Tuning a minibinder against a DUF2147 protein

The starting design is a helical minibinder of 66 residues. It rests its third helix, its fourth helix and the loop between them against strands and loops of the target, a DUF2147 domain-containing protein from Bacteroidota.

Target: MSKLYITAFVLFLSLSSSMLAQSKADRIVGYYLTYDDETGKEKSQVQIFKAANGKYYGQIVWLKVPTDNGKPKLDAKNPDKQLQTKPILGLQMLKNFVYNASKDEWSEGSIYNPANGKTYNCFMKFENASKLKIRGFIGSSWMGLGKTAYWTKEANSR

Starting design: MLLYPDFLKKSEEEQKEAIKEAYKKYKGENPSDKRLEQMFEYLNSGFDAKLFDEAVVKLLKVLDAQ

Co-folded model of the target and the binder:
Amino acid sequence: MSKLYITAFVLFLSLSSSMLAQSKADRIVGYYLTYDDETGKEKSQVQIFKAANGKYYGQIVWLKVPTDNGKPKLDAKNPDKQLQTKPILGLQMLKNFVYNASKDEWSEGSIYNPANGKTYNCFMKFENASKLKIRGFIGSSWMGLGKTAYWTKEANSR
Amino acid sequence: MLLYPDFLKKSEEEQKEAIKEAYKKYKGENPSDKRLEQMFEYLNSGFDAKLFDEAVVKLLKVLDAQ
């Protein structure tokens, strides 16, 4: 019996499995078109990226209507008064997502909605290759107190 | 029986009246002004619940657990 060969084989399988899981996790990286909840019209583009800490984040990189009365739209309803004068364009509104390989979803993160200044627990899951389900909720996800939106993956920044 | 989408279409004053009525039905008393405002803000998130009373009960379970 060679413990060295068994140890090397187990390490190889572990590394191969880890690389596959990381490849599947990085499918979320990209640009996503969002829609207005009431009208269904295009609203913004969010760039989802992986940070150095291994978690996923999302930043608003485009707005269909970037101004309000000729001035940049501001994060005016933010609960932190110091942030209320910051533009919505560039706002990091998806935070701390972790990939769950068994469910094929990104969860344990949050979504901030500048329209009402509220932050929600959130998970994200692909419905198909270009359609991303975003479900924000309060409390536990099993309580059913949440809202679902669908974003469209786009090839390029706008 | 009030549907949640119909609640969302009401004016602020009508919404707060509906919240007070539902709160009293489940808690036996009127909400404080702070609790009323908190519930008003959350319920206007546009949850995908069908019935307003269901959304109220679930929200109160979350808020009371804090």
């Amino acid at each position: 019996m060679s413990k060295l060969y068994i140890t090397a084989f187990v390490l190889f399988l572990s590394l191969s499995s880890s690389m596959l899981a990381q490849s599947k996790a990085d499918r979320i990286v990209g640009y996503y078109l969002t829609y207005d909840d009431e009208t269904g019209k295009e609203k913004s583009q969010v760039q989802i990226f992986k940070a150095a800490n291994g978690k996923y984040y999302g930043q608003i990189v485009w707005l269909k209507v970037p101004t309000d009365n000729g001035k940049p739209k501001l994060d005016a309803k933010n609960p932190d008064k110091q942030l209320q004068t910051k533009p919505i364009l560039g706002l990091q509104m998806l935070k701390n997502f972790v990939y769950n390989a068994s469910k094929d979803e990104w969860s344990e993160g949050s979504i901030y909605n500048p329209a009402n200044g509220k932050t929600y627990n959130c998970f994200m899951k692909f419905e198909n290759a270009s359609k991303l389900k975003i479900r924000g909720f309060i409390g536990s996800s099993w309580m059913g107190l949440g809202k679902t939106a669908y974003w469209t993956k786009e090839a390029n920044s706008r | 029986m009030l549907l949640y989408p119909d609640f969302l279409k009401k004016s602020e004053e009508e919404q707060k009246e509906a919240i007070k009525e539902a709160y009293k039905k489940y808690k036996g008393e009127n909400p404080s002004d702070k609790r009323l405002e908190q519930m008003f803000e959350y319920l206007n998130s546009g949850f995908d619940a069908k019935l307003f009373d269901e959304a109220v009960v679930k929200l109160l379970k979350v808020l009371d657990a804090q």

All structures and binding outcomes here come from computation, not measurement. Each mutant is compared with the parent sequence, meaning the best design so far. Substituted residues are always the binder's.

What happens with Phe47→Tyr + Leu59→Phe + Val62→Pro? On the target, Phe47 lies against Ile138, Leu145 and Gly146, Leu59 against Leu145, and Val62 against Gly139 and Met143.

Result: The mutant ranks worse and cannot be placed reliably. Proline may disrupt the fourth helix, though any of the substitutions could be responsible.

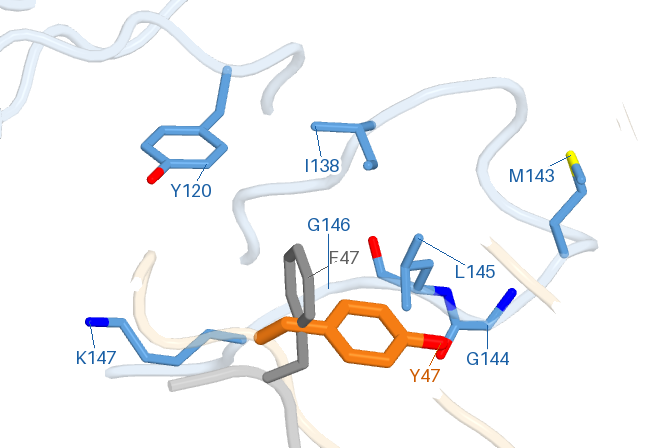
Phe47→Tyr overlaid on the parent's pose near Ile138 and Leu145, with the old side chain gray, the new one orange and target residues blue. The close-ups each come from a single predicted structure, whose polar contacts are dashed; only those that persist from model to model count as bonds in the text.

How does Glu41→Ser + Ser45→Asp fare? Glu41 forms a salt bridge with target Lys118, while Ser45 hydrogen-bonds to target Tyr120 and, through backbone, Lys147.

Result: Predicted binding improves, and this becomes the parent sequence. Ser41 hydrogen-bonds to Lys118. Asp45 takes over the salt bridge, keeps the old bonds and reaches target Asn116, so the charge may be better placed here.

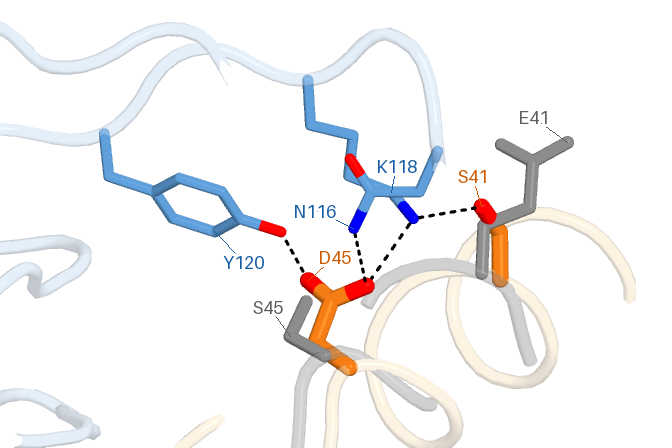
Glu41→Ser and Ser45→Asp with target Asn116, Lys118 and Tyr120.

What about Asp45→Trp + Asp48→Asn? Asp45 pairs with target Lys118, and Asp48 with target Arg135.

Result: This ranks worse, with no dependable pose. Removing both negative charges probably hurts on this positive surface, and tryptophan may also crowd the loop.

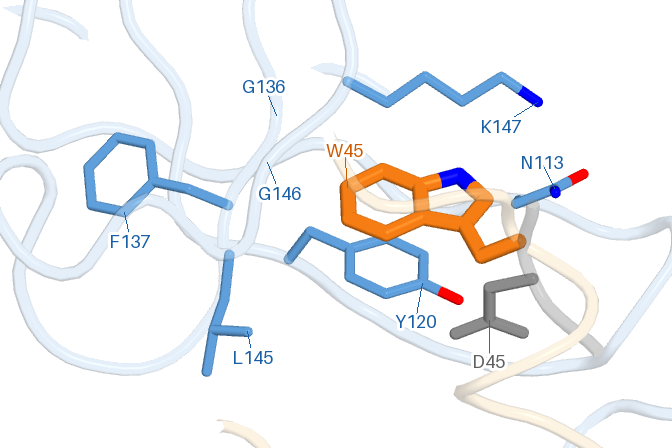
Asp45→Trp with target Tyr120, Phe137 and Lys147.

What does Ala55→Arg + Leu59→Phe do? Ala55 grazes target Leu145, and Leu59 packs against it.

Result: The mutant ranks far worse, and its position on the target is uncertain. Larger side chains may not fit between the fourth helix and Leu145.

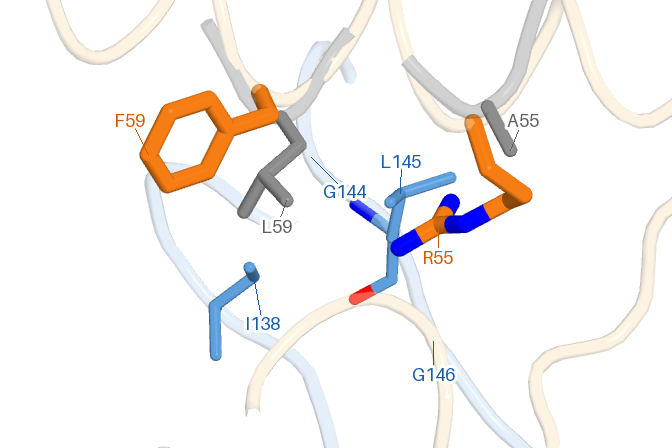
Ala55→Arg and Leu59→Phe overlaid on the parent's pose near target Ile138 and Leu145.

How does Asp48→Glu compare? Besides its salt bridge to target Arg135, Asp48 shares a backbone hydrogen bond with Gly146.

Result: The ranking is about the same, so the parent stays. Glu48 keeps both interactions and reaches target Lys147 and Thr148, while binder Tyr42 slips off Lys118. Either acid seems to serve.

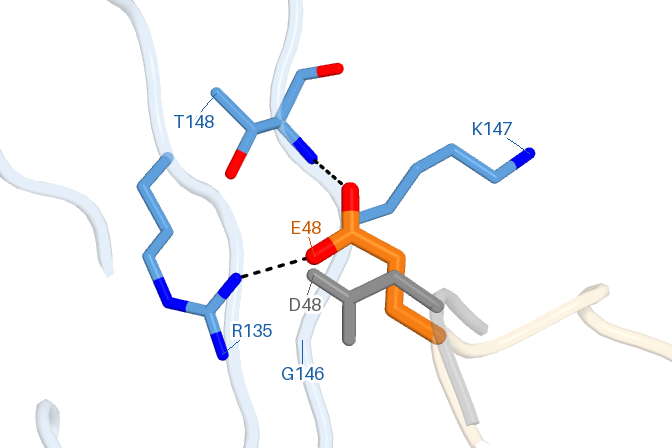
Asp48→Glu with target Arg135, Gly146, Lys147 and Thr148.

What follows from Ser41→Leu + Tyr42→Met? Ser41 hydrogen-bonds to target Lys118, and Tyr42 rests on Lys118 and Ile138.

Result: It is predicted to bind worse. Leu41 retains only the backbone bond, and Met42 merely brushes the ring's former partners. Either loss could matter.

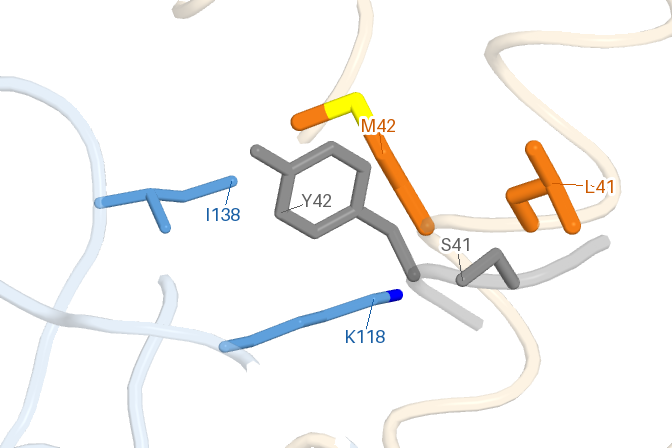
Ser41→Leu and Tyr42→Met with target Lys118 and Ile138.

What about Ser41→Asp + Asp45→Phe? Both old residues engage target Lys118, and Asp45 also bonds to Asn116 and Tyr120.

Result: This mutant ranks worse. Asp41 supplies the salt bridge, and Phe45 spreads across Tyr120, Ile138 and neighboring target residues. The added packing apparently cannot replace the hydrogen bonds to Asn116 and Tyr120.

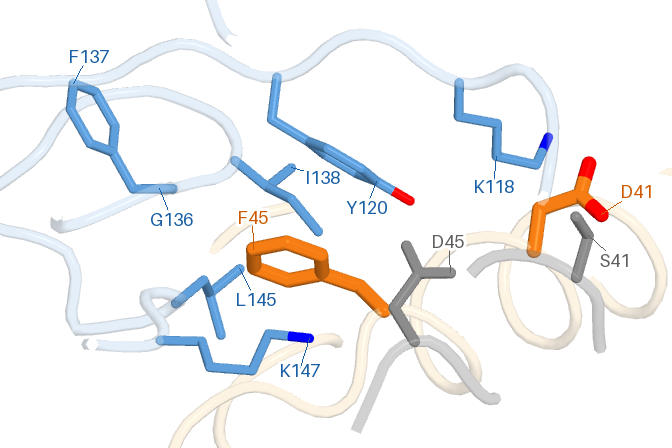
Ser41→Asp and Asp45→Phe with target Lys118, Tyr120 and Ile138.

How does Phe47→Trp fare? The phenyl ring sits on target Ile138, Leu145 and Gly146.

Result: Predicted binding is far better, and Trp47 joins the parent sequence. It keeps those contacts and extends to target Tyr120, while binder Asp48 gains contacts along Gly146, Lys147 and Thr148. The broader ring probably fills this largely nonpolar patch more completely.

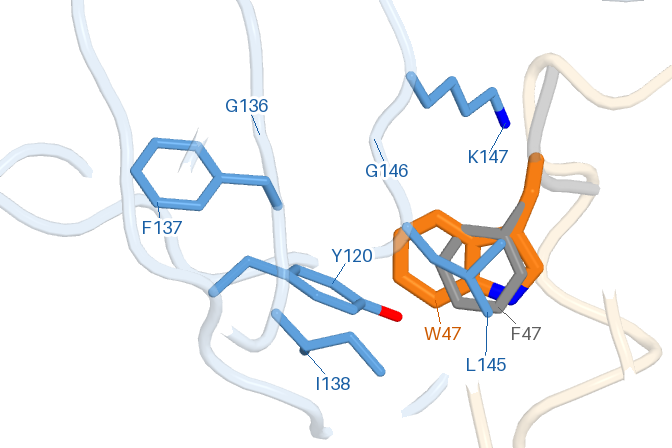
Phe47→Trp with target Tyr120, Ile138, Leu145 and Gly146.

What happens with Ala49→Ile + Leu60→Thr? Neither old residue touches the target consistently.

Result: The mutant ranks better and is carried forward. Ile49 only grazes target Leu145 and Thr60 makes no steady contact, leaving the gain largely unexplained.

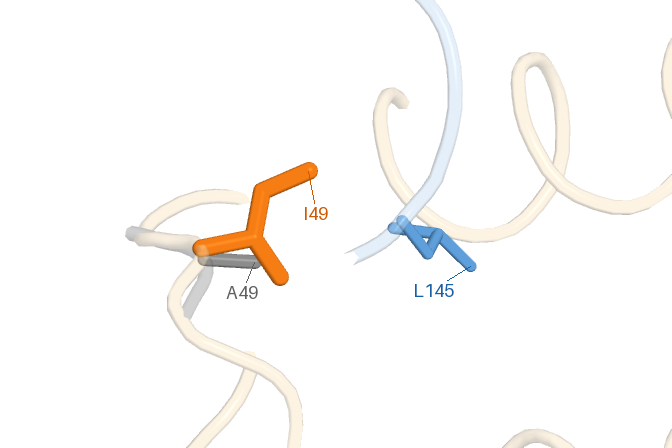
Ala49→Ile with target Leu145.

What does Lys58→Glu do? Lys58 lies against target Leu145.

Result: It ranks worse. Glu58 only skims Gly144 and Leu145, suggesting that lysine's longer hydrocarbon stretch covers the leucine better.

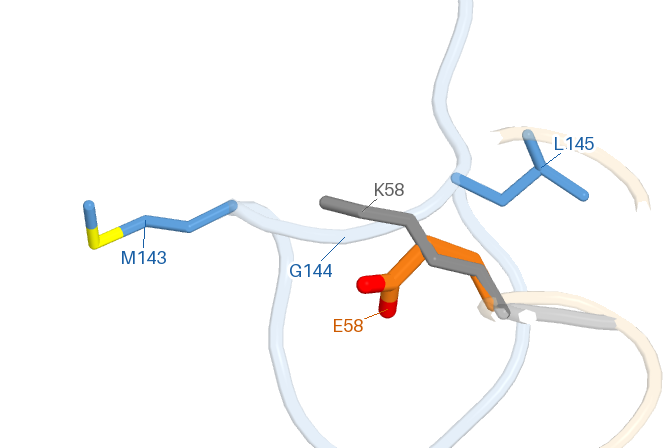
Lys58→Glu with target Met143, Gly144 and Leu145.

What about Asp45→Ser, restoring the starting residue? Asp45 bonds to target Asn116 and Tyr120 and pairs with Lys118.

Result: The mutant is predicted to bind far worse. Ser45 keeps the hydrogen bonds but loses the salt bridge and the packing on Lys118 and Tyr120, and binder Ser41 loses its backbone bond to Lys118. Hydrogen bonding alone seems insufficient here.

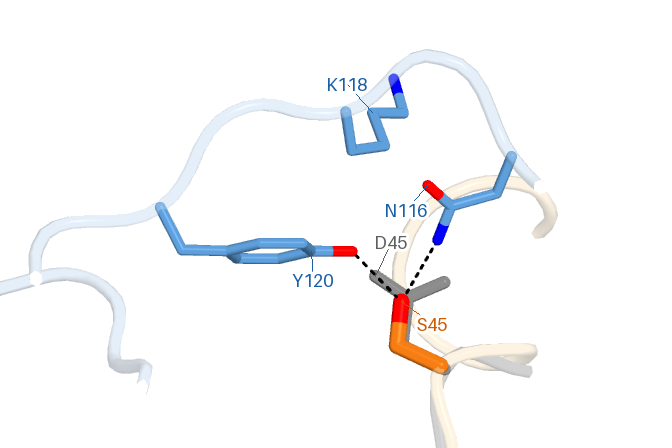
Asp45→Ser with target Asn116, Lys118 and Tyr120.

How does Ser41→Ala + Tyr42→Gln + Leu59→Ile compare? Ser41 and Tyr42 meet target Lys118, Tyr42 also covers Ile138, and Leu59 now only brushes Ile138 and Leu145.

Result: This ranks far worse. Ile59 settles against Leu145, but Ala41 keeps only the backbone bond and Gln42 makes little contact. Losing the hydroxyl at 41 and the ring at 42 is again a plausible cause.

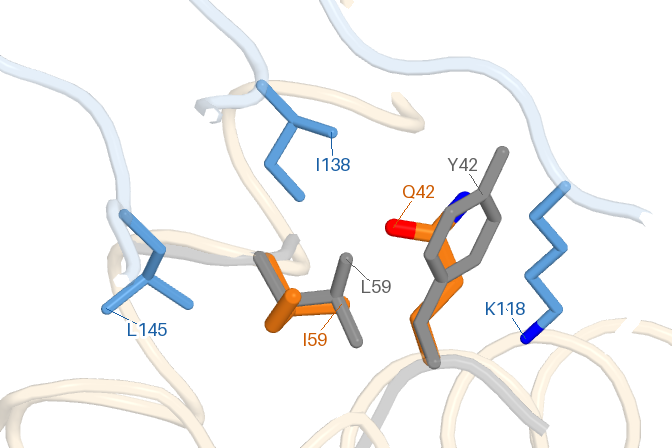
Tyr42→Gln and Leu59→Ile with target Lys118, Ile138 and Leu145.

What follows from Asp45→Glu + Ala55→Gly? Asp45 links target Asn116, Lys118 and Tyr120, and Ala55 lightly touches Leu145.

Result: The ranking is far worse. Glu45 keeps the polar bonds but stops packing on Lys118, and binder Asp48 loses Lys147 and Thr148. The longer acid may shift the loop, or glycine may loosen the fourth helix.

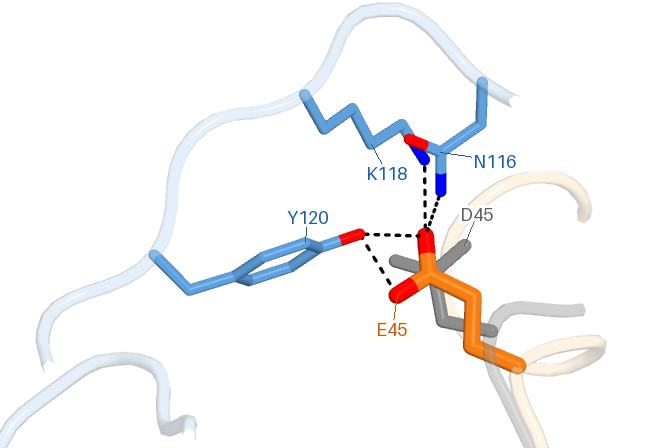
Asp45→Glu with target Asn116, Lys118 and Tyr120.

What does Pro5→Lys do? Pro5, in the first helix, has no steady target contact.

Result: Predicted binding hardly changes, and the parent is kept. Lys5 also stays clear of the target, which probably explains why.

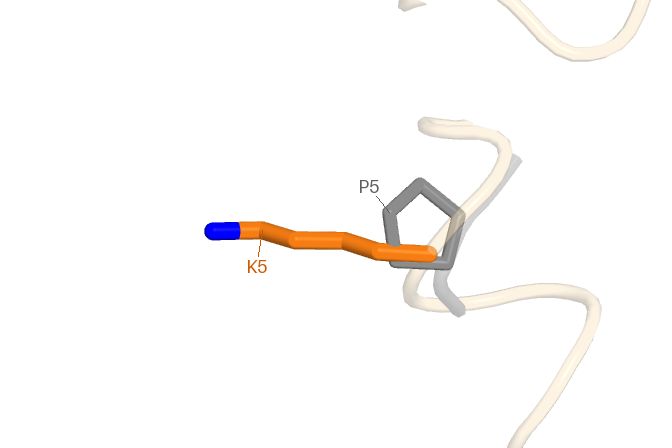
Pro5→Lys, with no target residue close enough to draw.

What happens with Lys24→Phe + Trp47→Tyr? Lys24 has no regular target partner, while Trp47 spans target Tyr120, Ile138, Leu145 and Gly146.

Result: The mutant ranks far worse. Phe24 stays off the interface, and Tyr47 loses Tyr120 and Ile138. The smaller ring is the likelier cause, consistent with tryptophan's advantage over phenylalanine.

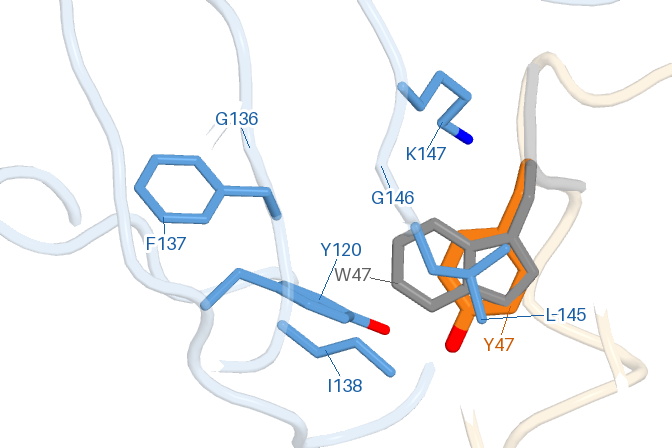
Trp47→Tyr with target Tyr120, Ile138, Leu145 and Gly146.

How does Asp45→Trp + Ile49→Tyr + Val62→Trp fare? Asp45 pairs with target Lys118, Ile49 grazes Leu145, and Val62 now rests on Ile138 and Gly139.

Result: It ranks far worse, and no reliable pose emerges. The salt-bridging acid is gone, and the bulky rings may also obstruct the fit.

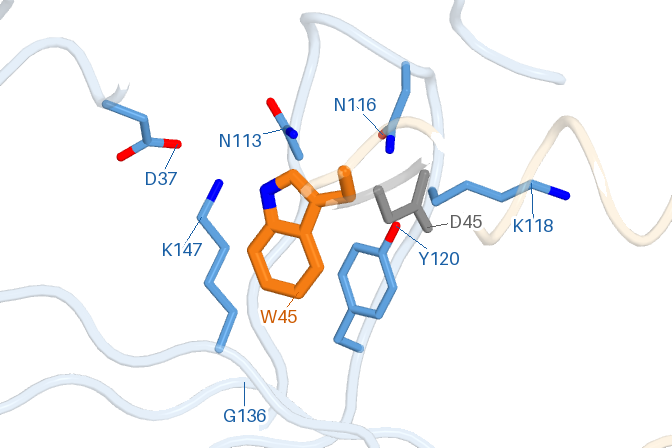
Asp45→Trp with target Asn116, Lys118 and Tyr120.

What about Lys50→Glu + Lys61→Arg? Neither lysine contacts the target steadily.

Result: The ranking is essentially level, and neither substitution is kept. The new side chains also lack steady contacts, so little effect is unsurprising.

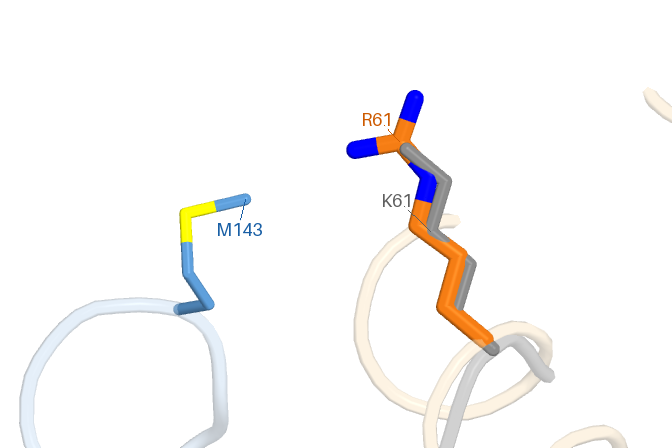
Lys61→Arg with target Met143.

What follows from Lys10→Met + Glu12→Lys + Lys61→Arg? None of these positions has a steady target partner.

Result: The mutant is predicted to bind better and becomes the parent sequence. The new residues make no lasting contacts either, so the interface offers no explanation.

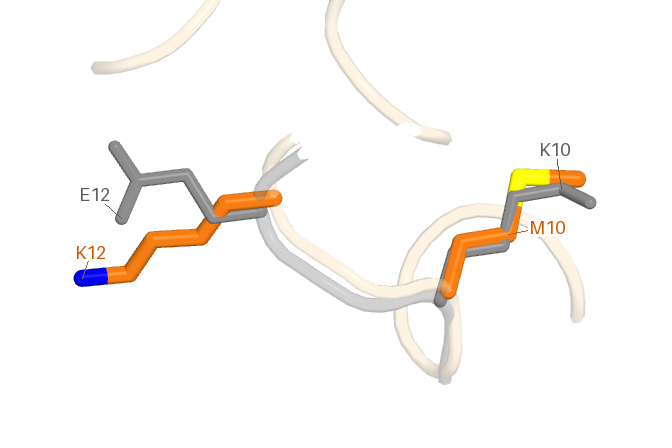
Lys10→Met and Glu12→Lys, with no target residue close enough to draw.

This last mutant is the best overall, ranking far better than the start with a confidently predicted interface. It carries Lys10→Met + Glu12→Lys + Glu41→Ser + Ser45→Asp + Phe47→Trp + Ala49→Ile + Leu60→Thr + Lys61→Arg.

Final design: MLLYPDFLKMSKEEQKEAIKEAYKKYKGENPSDKRLEQMFSYLNDGWDIKLFDEAVVKLTRVLDAQ

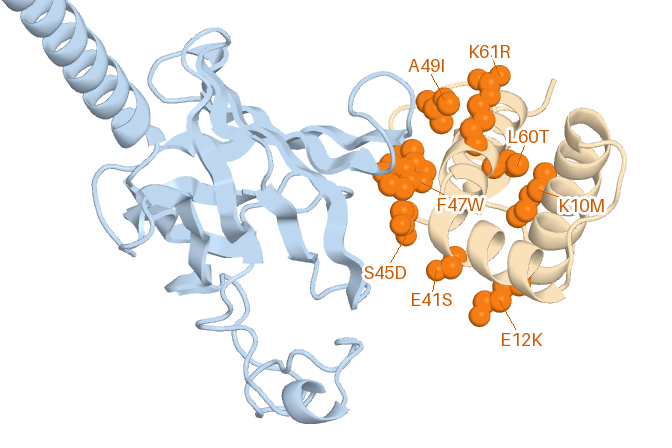
The final complex, with the target pale blue, the binder pale orange and side chains that differ from the start as orange spheres.

The predictions favor a binder whose loop sets a broad aromatic ring between two acids. Trp47 covers the target's Tyr120, Ile138, Leu145 and Gly146. Asp45 pairs with target Lys118 while hydrogen-bonding to Asn116 and Tyr120, and either aspartate or glutamate at 48 pairs with target Arg135. Around this loop, they favor Lys58 against target Leu145 and, on evidence from combined substitutions only, a small polar Ser41, an aromatic Tyr42 and a compact Val62.

They argue against removing the charge at 45, shrinking the ring at 47 or putting glutamate at 58. More tentatively, they also disfavor a longer acid at 45, and bulky residues, proline or glycine where the fourth helix faces the target.